A methionine on a target loop lies where the first strand and the helix of an 81-residue minibinder both come to rest. The target is a nucleotidyltransferase family protein from Gammaproteobacteria.

Target sequence: MNIACLLLAAGGSSRFGGRKQLACVGGKSMVQHTLEQLTPVFKQKLYTVIGAYRDEIRPVVNKYSYVIEHAGWEQGLGSSIAEGVNTITRHADYDGILIALADQVMVSQNDYLTLLDTFDGTQIVASSYSGKNAVPALFPAQYFPELQEFNSDSGARALLALHTNAVISVSLPQAETDIDTKQDLTEFTATASESGFLGEGSN

Starting binder: GPTRRTKRFELPNGTKLTAELERDGGRVDAVAYPTDDPDNVLFTVRYEDEEFSVDIPEELLTDNNIRAVFAVQLLAAAFAN

Co-folded model of the target and the binder:
């Protein structure tokens, strides 16, 4: 099967600081680290949405991936997903798209391979952590129109919740990002980004 | 509000890490060490004015420790705001 990866690196998250995609250690930025995990798996089928810090990260991203510049990044994660899926589907035919976040720094090449190995071409394959389905998640082509239209602040998590019975869950606790304790006391959600899905009491 | 935070997390190789963060104004300083060996400081992170400073010996720049530094940088930026 022919699977593309859509890496989301467009946000200027206030909860995680504005330049976290450019955080560096040992001459390596966070976005470069994540691209290095993805490139062996996806090769030429890797697409990265950039926005808030596009001038700073474009040179790094361009070495690993097709670059999708999203002027509307302030509209939230859903708009970045929609722009990415639109660009990917116009560029080539794919059986699925794996959506990933640049700040999920504990996710490895083998974790992405496990998601691909689970994919049957018809069901969604989602990471599962803290009792819910989330990104990284692999969507078969039948869901591309929904990803293009479901451009709420919730992003992919809302679509995963709508289609729970069509999702294969893969336990991936290392994909979970920590949530600020003050934020958690009144509206705890398991989110992967600052535009985050609100996991209101649908348990 | 709180000026200190402790977070524990597990690296892909199974190592459990503790990061202790201290916020003073808009600056956050973090010290990270193996949870079972707190005298063995692996690295430190500072976040101030939207910039990161990292102190880690070059011999400790393994894949697991690089991921740990990124995770602590994310925590520090979040705690500063």
């Amino acid at each position: 099967m022919n699977i593309a990866c859509l890496l989301l690196a467009a946000g200027g998250s206030s909860r995680f600081g504005g330049r976290k995609q450019l955080a560096c250690v040992g001459g390596k930025s966070m976005v470069q680290h994540t691209l290095e995990q993805l490139t062996p798996v996806f090769k030429q089928k890797l697409y990265t949405v950039i926005g808030a810090y596009r001038d700073e990260i474009r040179p790094v991203v361009n070495k690993y991936s097709y670059v999708i510049e999203h002027a509307g990044w302030e509209q939230g994660l859903g708009s970045s997903i929609a722009e990415g899926v639109n660009t990917i589907t116009r560029h080539a035919d794919y059986d699925g798209i794996l959506i990933a976040l640049a700040d999920q720094v504990m996710v490895s090449q083998n974790d992405y391979l496990t998601l691909l190995d689970t994919f049957d071409g018809t069901q969604i394959v989602a990471s599962s952590y803290s009792g819910k389905n989330a990104v990284p998640a692999l969507f078969p082509a039948q869901y591309f129109p929904e990803l293009q239209e479901f451009n709420s602040d919730s992003g992919a998590r809302a679509l995963l919740a709508l289609h729970t019975n069509a999702v294969i869950s893969v336990s991936l606790p290392q994909a979970e990002t920590d949530i600020d304790t003050k934020q958690d006391l009144t509206e705890f959600t398991a989110t992967a980004s600052e535009s985050g899905f609100l996991g209101e009491g649908s348990n | 509000g709180p000026t200190r935070r402790t977070k524990r997390f597990e690296l892909p190789n199974g190592t459990k890490l503790t990061a202790e963060l201290e916020r003073d104004g808009g600056r956050v300083d973090a010290v990270a060490y193996p949870t079972d060996d707190p005298d063995n400081v692996l690295f430190t992170v500072r976040y101030e004015d939207e910039e990161f400073s990292v102190d880690i010996p070059e011999e400790l720049l393994t894949d697991n420790n690089i991921r740990a530094v990124f995770a602590v940088q994310l925590l520090a930026a979040a705690f500063a705001n």

Every structure and every effect on binding here is a computed prediction, presumably a reasonable guess, and none has been measured.

That methionine, Met106, meets binder Phe9, Leu11 and Arg67. Along the binder's helix, Phe70 and Leu74 lie against target Met30. Each round mutates the parent sequence, meaning the best design so far, and only an improvement replaces it.

What happens when the binder takes Arg23→Ser, Arg67→Glu and Phe70→Val together? They are predicted to weaken binding greatly, and no reliable pose emerges. In the parent sequence, Arg67 hydrogen-bonds to target Gln37 and the backbone of Val105 and Val107, while Phe70 covers target Val25, Met30 and His33. Glutamate cannot donate those bonds and valine is much smaller than phenylalanine, so either could be responsible. Binder Arg23 has no steady contact to lose.

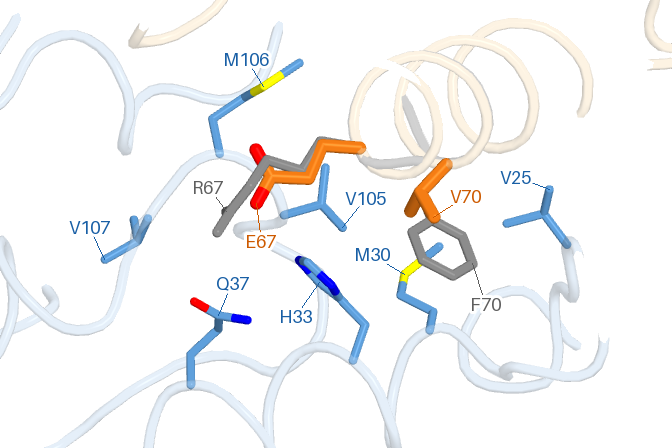
Phe70→Val and Arg67→Glu are laid onto the earlier pose, old side chains gray and new ones orange, with target residues including Met30, His33 and Gln37 in blue. The close-ups each come from a single predicted structure, whose polar contacts are dashed; some don't hold up in repeat predictions, and the text doesn't count them.

How does Ala71→Phe, in the helix, fare alone? It is predicted to be harmless but no better, so it is not kept. The ring rests on target Val105 and Met106, which alanine hardly reaches. However, the pose shifts and binder Gln73 loses its hydrogen bond to the backbone of target Cys24, perhaps offsetting the gain.

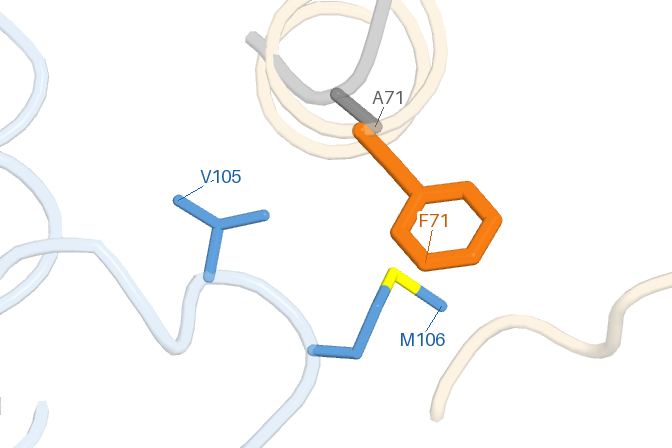
Ala71→Phe is shown beside target Val105 and Met106.

And Glu10→Thr, on the first strand? Predicted binding is essentially unchanged, and the parent sequence stays. Glutamate only grazes target Met106 and threonine makes no lasting contact, so there seems little at stake.

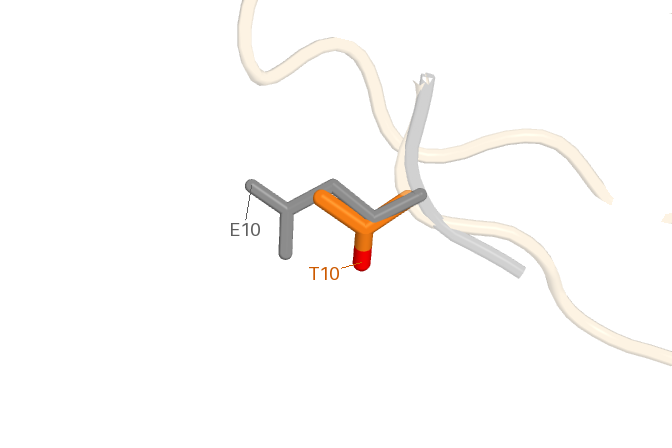
Glu10→Thr is shown with the old binder laid onto the new pose and no target residue close enough to draw.

What should we expect of Arg5→Lys, Ile56→Glu and Val69→Ile? This variant is far inferior by the score. Lys5 gains a salt bridge to target Asp178, and Ile69 still touches target Val25, but Glu56 gives up a faint contact with that valine. Binder Leu61 also leaves target Gly26, and Gln73 loses its backbone bond. Disturbing the fit along this loop may cost more than the salt bridge returns.

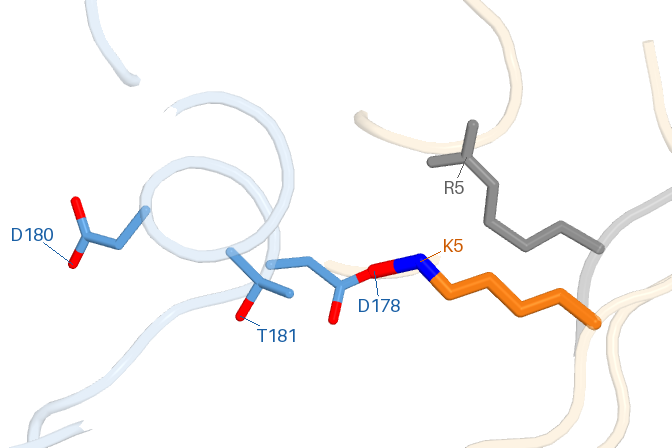
Arg5→Lys appears with target Asp178, Asp180 and Thr181.

Where do Asp36→Ser, Val69→Ala and Ala71→Phe lead? They are predicted to improve binding, and all three enter the parent sequence. Ala69 still touches target Val25, and Phe71 covers target Val105 and Met106. In the shifted pose, binder Leu74 reaches target Val105 and binder Pro12 meets target Ser108. Since Phe71 alone is neutral and Ser36 has no steady contact, the smaller residue at 69 may let the helix settle, though this round does not isolate it.

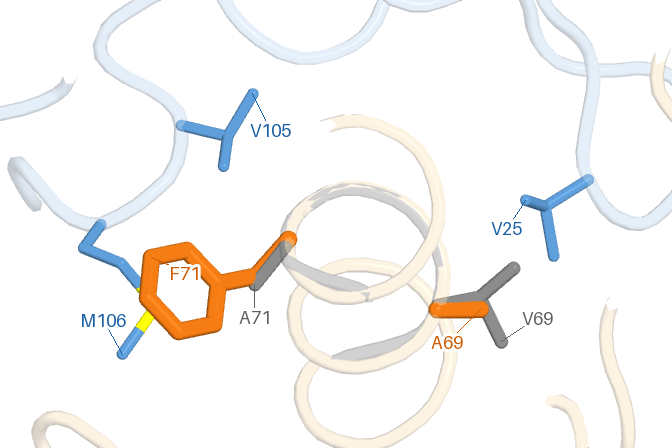
Ala71→Phe and Val69→Ala face target Val25, Val105 and Met106, with the old binder laid onto the new pose.

What does Ala69→Gln do? It is expected to hurt badly, and the binder can no longer be placed with confidence. Alanine sits against target Val25, a nonpolar contact that probably leaves a long polar side chain neither room nor a partner.

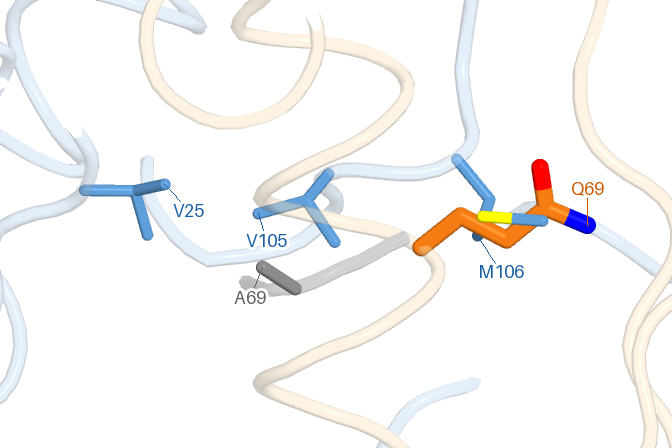
Ala69→Gln is laid onto the earlier pose near target Val25, Val105 and Met106.

How about Arg8→Tyr, Ile56→Ala and Ala69→Ser? The combination is predicted to be very harmful, leaving no trustworthy pose. In the parent sequence, Arg8 and Ile56 only brush target Thr189 and Val25, respectively. Serine is small but would bring a hydroxyl to that valine, a plausible cost that cannot be separated from the other mutations.

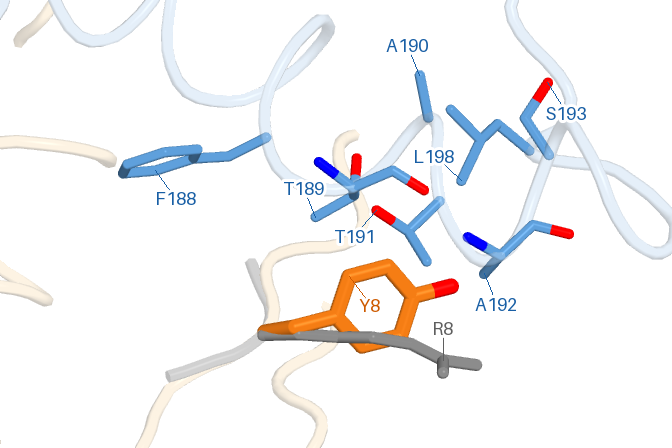
Arg8→Tyr is laid onto the earlier pose beside target Phe188, Thr189 and their neighbours.

What follows from Arg8→Tyr with Glu50→Phe and Phe71→His? Binding is predicted to be severely impaired, again without a dependable pose. Histidine would offer target Val105 and Met106 a more polar ring, and the binder loop residue next to target Gly17 trades charge for bulk. Tyr8 is common to this round and the previous one, so it is also a suspect.

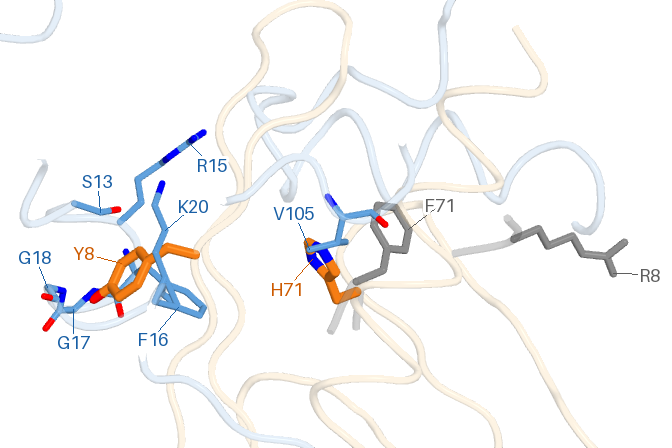
Phe71→His and Arg8→Tyr are laid onto the earlier pose, with target residues including Phe16, Gly17 and Val105.

Does Tyr47→Leu, on the fourth strand, change anything? It is predicted to strengthen binding and joins the parent sequence. Its own contacts hardly explain why: tyrosine skims target Arg15, Phe16 and Gly17, and leucine skims Arg19. The benefit may come from a shift in pose, which brings binder Phe9 onto target Met106, Phe52 onto target Leu22 and Arg67 onto target Val105.

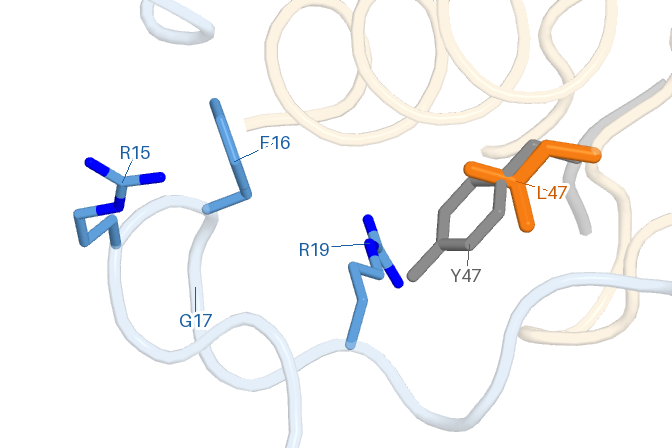
Tyr47→Leu is shown with target Arg15, Phe16, Gly17 and Arg19.

Back in the helix, what of Gln73→Arg? It is predicted to weaken binding sharply. Arginine keeps the hydrogen bond to the backbone of target Ala23 but loses glutamine's packing against Leu22 and Ala23. Binder Phe52 and Leu74 also come away from Leu22, suggesting that the close fit matters beyond the bond itself.

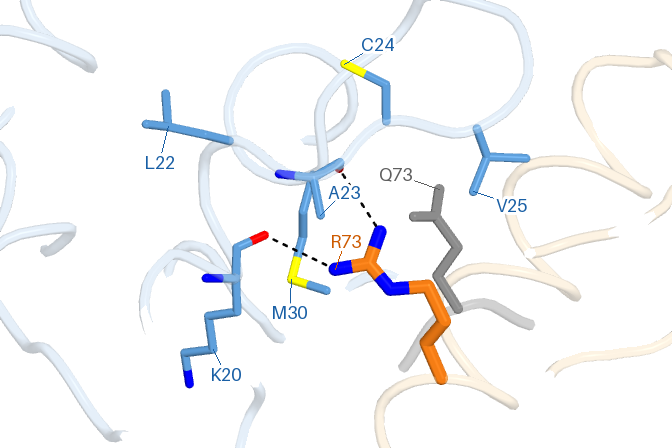
Gln73→Arg appears near target Leu22, Ala23 and Cys24.

How do Arg23→Pro, Phe52→Met and Leu74→Phe compare with the parent sequence? They are far inferior by the score. Met52 leaves target Leu22 and Ala23 for Phe16. Phe74 keeps target Met30 and Val105 and finds new neighbours, but loses Leu22, Asp103 and Thr177. The larger ring may displace the helix, while proline could disturb the second strand without touching the target.

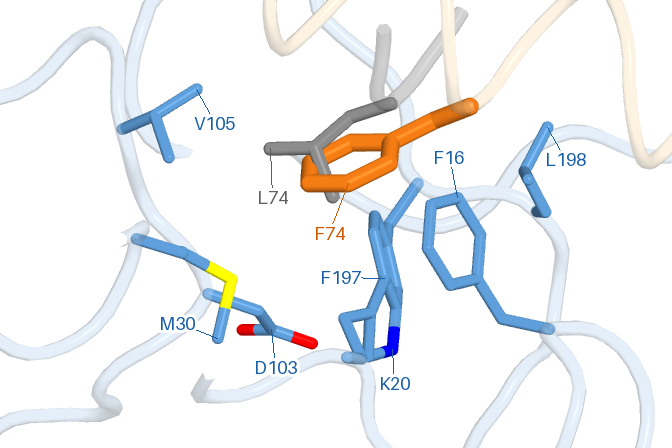
Leu74→Phe sits among target Phe16, Lys20, Met30, Val105 and Phe197.

What if Arg5→Lys comes with Ala69→Ile and Leu74→Gly? The set is expected to hurt greatly. Glycine gives up leucine's packing against target Leu22, Met30 and Val105, and it generally destabilizes helices. Lys5 loses arginine's hydrogen bond to target Thr186. Ile69 still meets target Val25, but binder Val54 no longer does, possibly because of crowding.

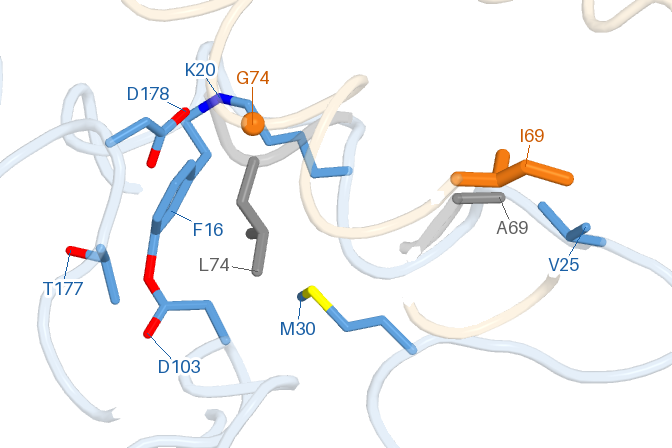
Leu74→Gly and Ala69→Ile are shown with target residues including Val25, Met30 and Asp103.

What comes of Glu10→Phe, Leu11→Ile and Phe70→Met? They are predicted to impair binding heavily, and the pose becomes uncertain. Phe70 normally fills the space among target Leu22, Val25, Met30, His33 and Val105, where flexible methionine may be a poor substitute for a flat ring. The strand mutations, both near target Met106, could contribute too.

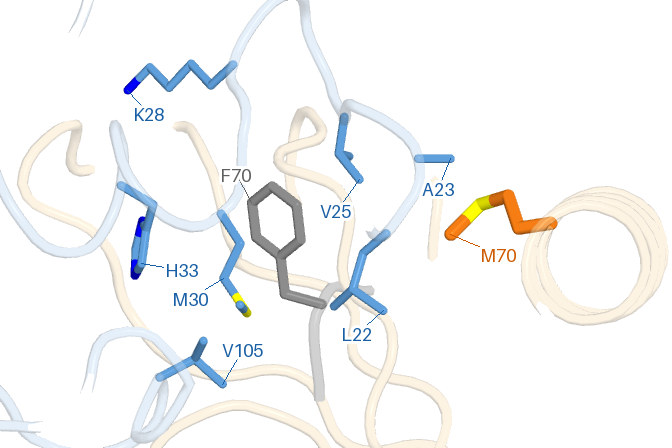
Phe70→Met is laid onto the earlier pose among target Leu22, Val25, Met30, His33 and Val105.

What is the effect of Ala80→Glu, at the helix end? It is predicted to be harmless, with no gain to carry forward. Alanine scarcely reaches target Arg19, whereas glutamate forms a salt bridge with target Lys20. Such a pair may earn little because both charges are already well served by water.

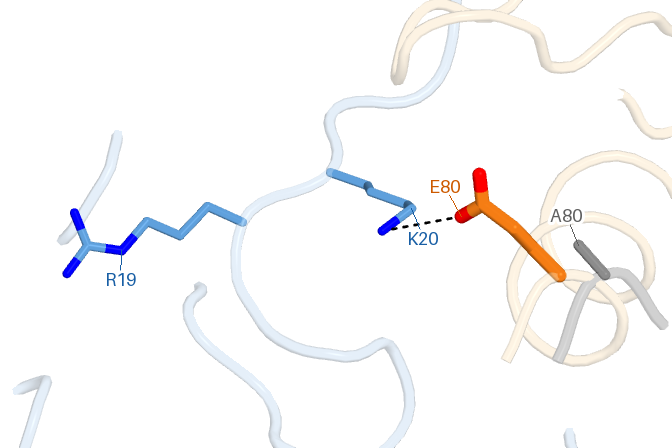
Ala80→Glu appears beside target Arg19 and Lys20.

And Pro12→Glu, Glu50→Leu and Ala77→Asn together? They come out level by the score, so the parent sequence stands. Glu12 hydrogen-bonds to target Ser108 and Asn110, Leu50 leans on target Arg19, and Asn77 bonds to that arginine where alanine simply rested. Meanwhile binder Leu11 loses target Met106 and Leu74 loses target Met30, so polar gains may be cancelled by lost nonpolar packing.

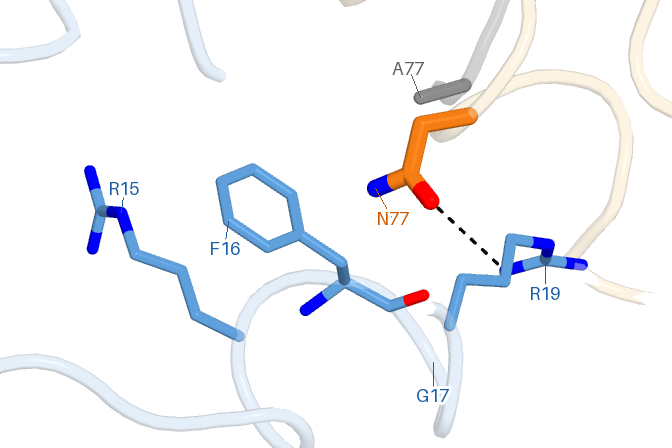
Ala77→Asn is shown with target Arg15, Phe16, Gly17 and Arg19.

How does the binder respond to Arg67→Asn? This single mutation is predicted to be very harmful, and no convincing pose remains. Arginine lies along target His33 and Met106 while bonding to Gln37 and the backbone of Val105 and Val107. Asparagine can also donate hydrogen bonds, but is presumably too short to span these partners.

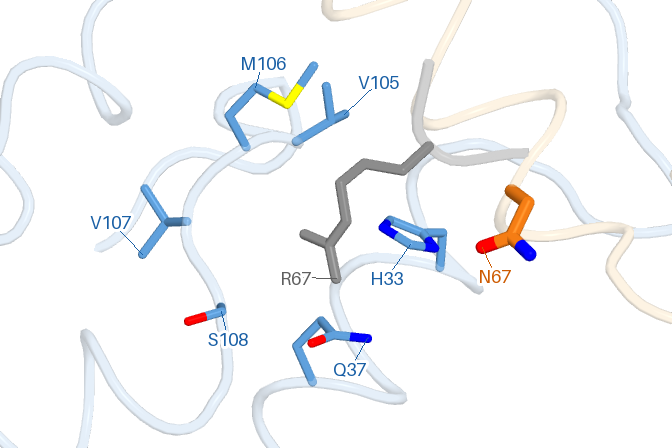
Arg67→Asn is laid onto the earlier pose near target His33, Gln37, Val105 and Val107.

Does swapping isomers, Leu74→Ile, matter? It is predicted to weaken binding, though less drastically. Isoleucine retains target Met30, Asp103, Val105 and Thr177 but loses Leu22, as do binder Phe52 and Gln73. Branching nearer the backbone probably changes how the helix sits.

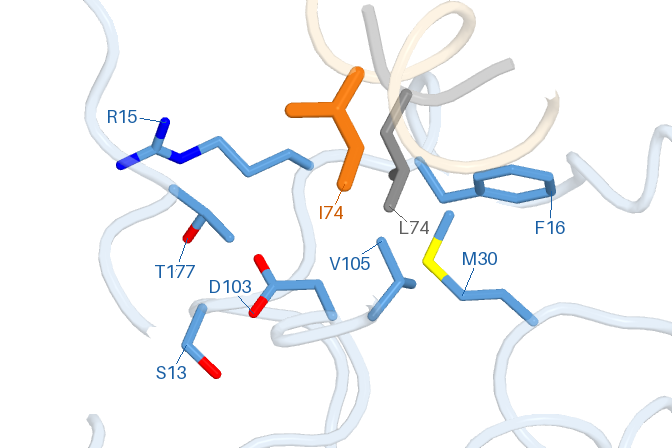
Leu74→Ile sits by target Met30, Asp103, Val105 and Thr177.

What about Thr3→Tyr, Leu74→Lys and Asn81→Trp? Together they are predicted to be harmless, but no improvement, and are not kept. Lys74 trades leucine's nonpolar contacts for salt bridges with target Asp103 and Asp178 and a bond to the Asp103 backbone, which may compensate. Tyr3 makes no steady contact, and Trp81 loses asparagine's bond to the backbone of target Phe16.

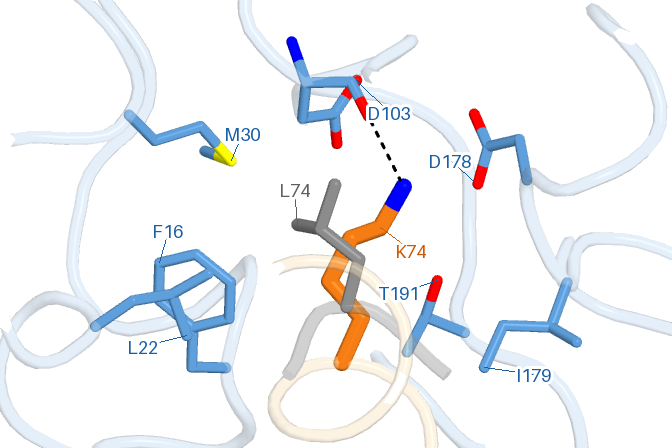
Leu74→Lys is shown with target residues including Leu22, Met30, Asp103 and Asp178.

The best design overall carries Asp36→Ser, Tyr47→Leu, Val69→Ala and Ala71→Phe. It is predicted to bind better than the starting binder, with a confidently modelled interface.

Final binder: GPTRRTKRFELPNGTKLTAELERDGGRVDAVAYPTSDPDNVLFTVRLEDEEFSVDIPEELLTDNNIRAAFFVQLLAAAFAN

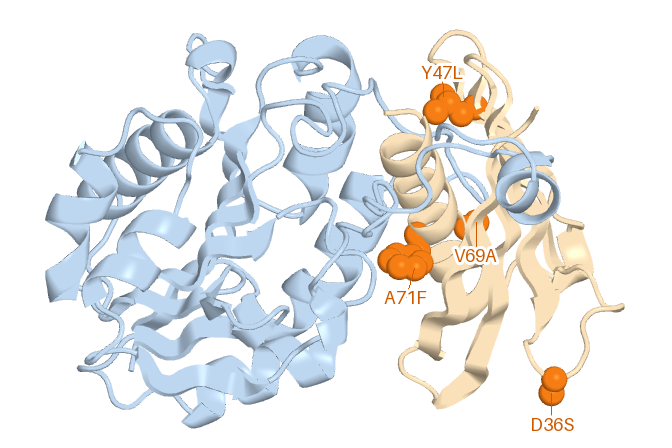
The whole final complex has the target in pale blue and the binder in pale orange, with side chains that differ from the start as orange spheres.

So what does this target want from a binder? The predictions favor a helix with a long hydrogen-bond donor, Arg67, reaching target Gln37 and the backbone around Met106, and an aromatic Phe70 among target Leu22, Met30 and His33. They favor Gln73 against target Leu22 and Ala23, and leucine at 74, although lysine paired with the nearby aspartates is tolerated in one combination. A small nonpolar Ala69 against target Val25 and Phe71 over Val105 and Met106 do well in company. From the strands, Phe9 and Leu11 cover target Met106 and Phe52 covers target Leu22, while Leu47 seems to help indirectly.

The predictions disfavor shortening Arg67 and placing glutamine at 69, arginine at 73 or isoleucine at 74. Less certainly, since the mutations come in groups, they disfavor replacing Phe70, putting serine or isoleucine at 69, or putting glycine or phenylalanine at 74. Variants that add salt bridges or hydrogen bonds around the rim show no predicted gain, so the fit of the central helix comes first.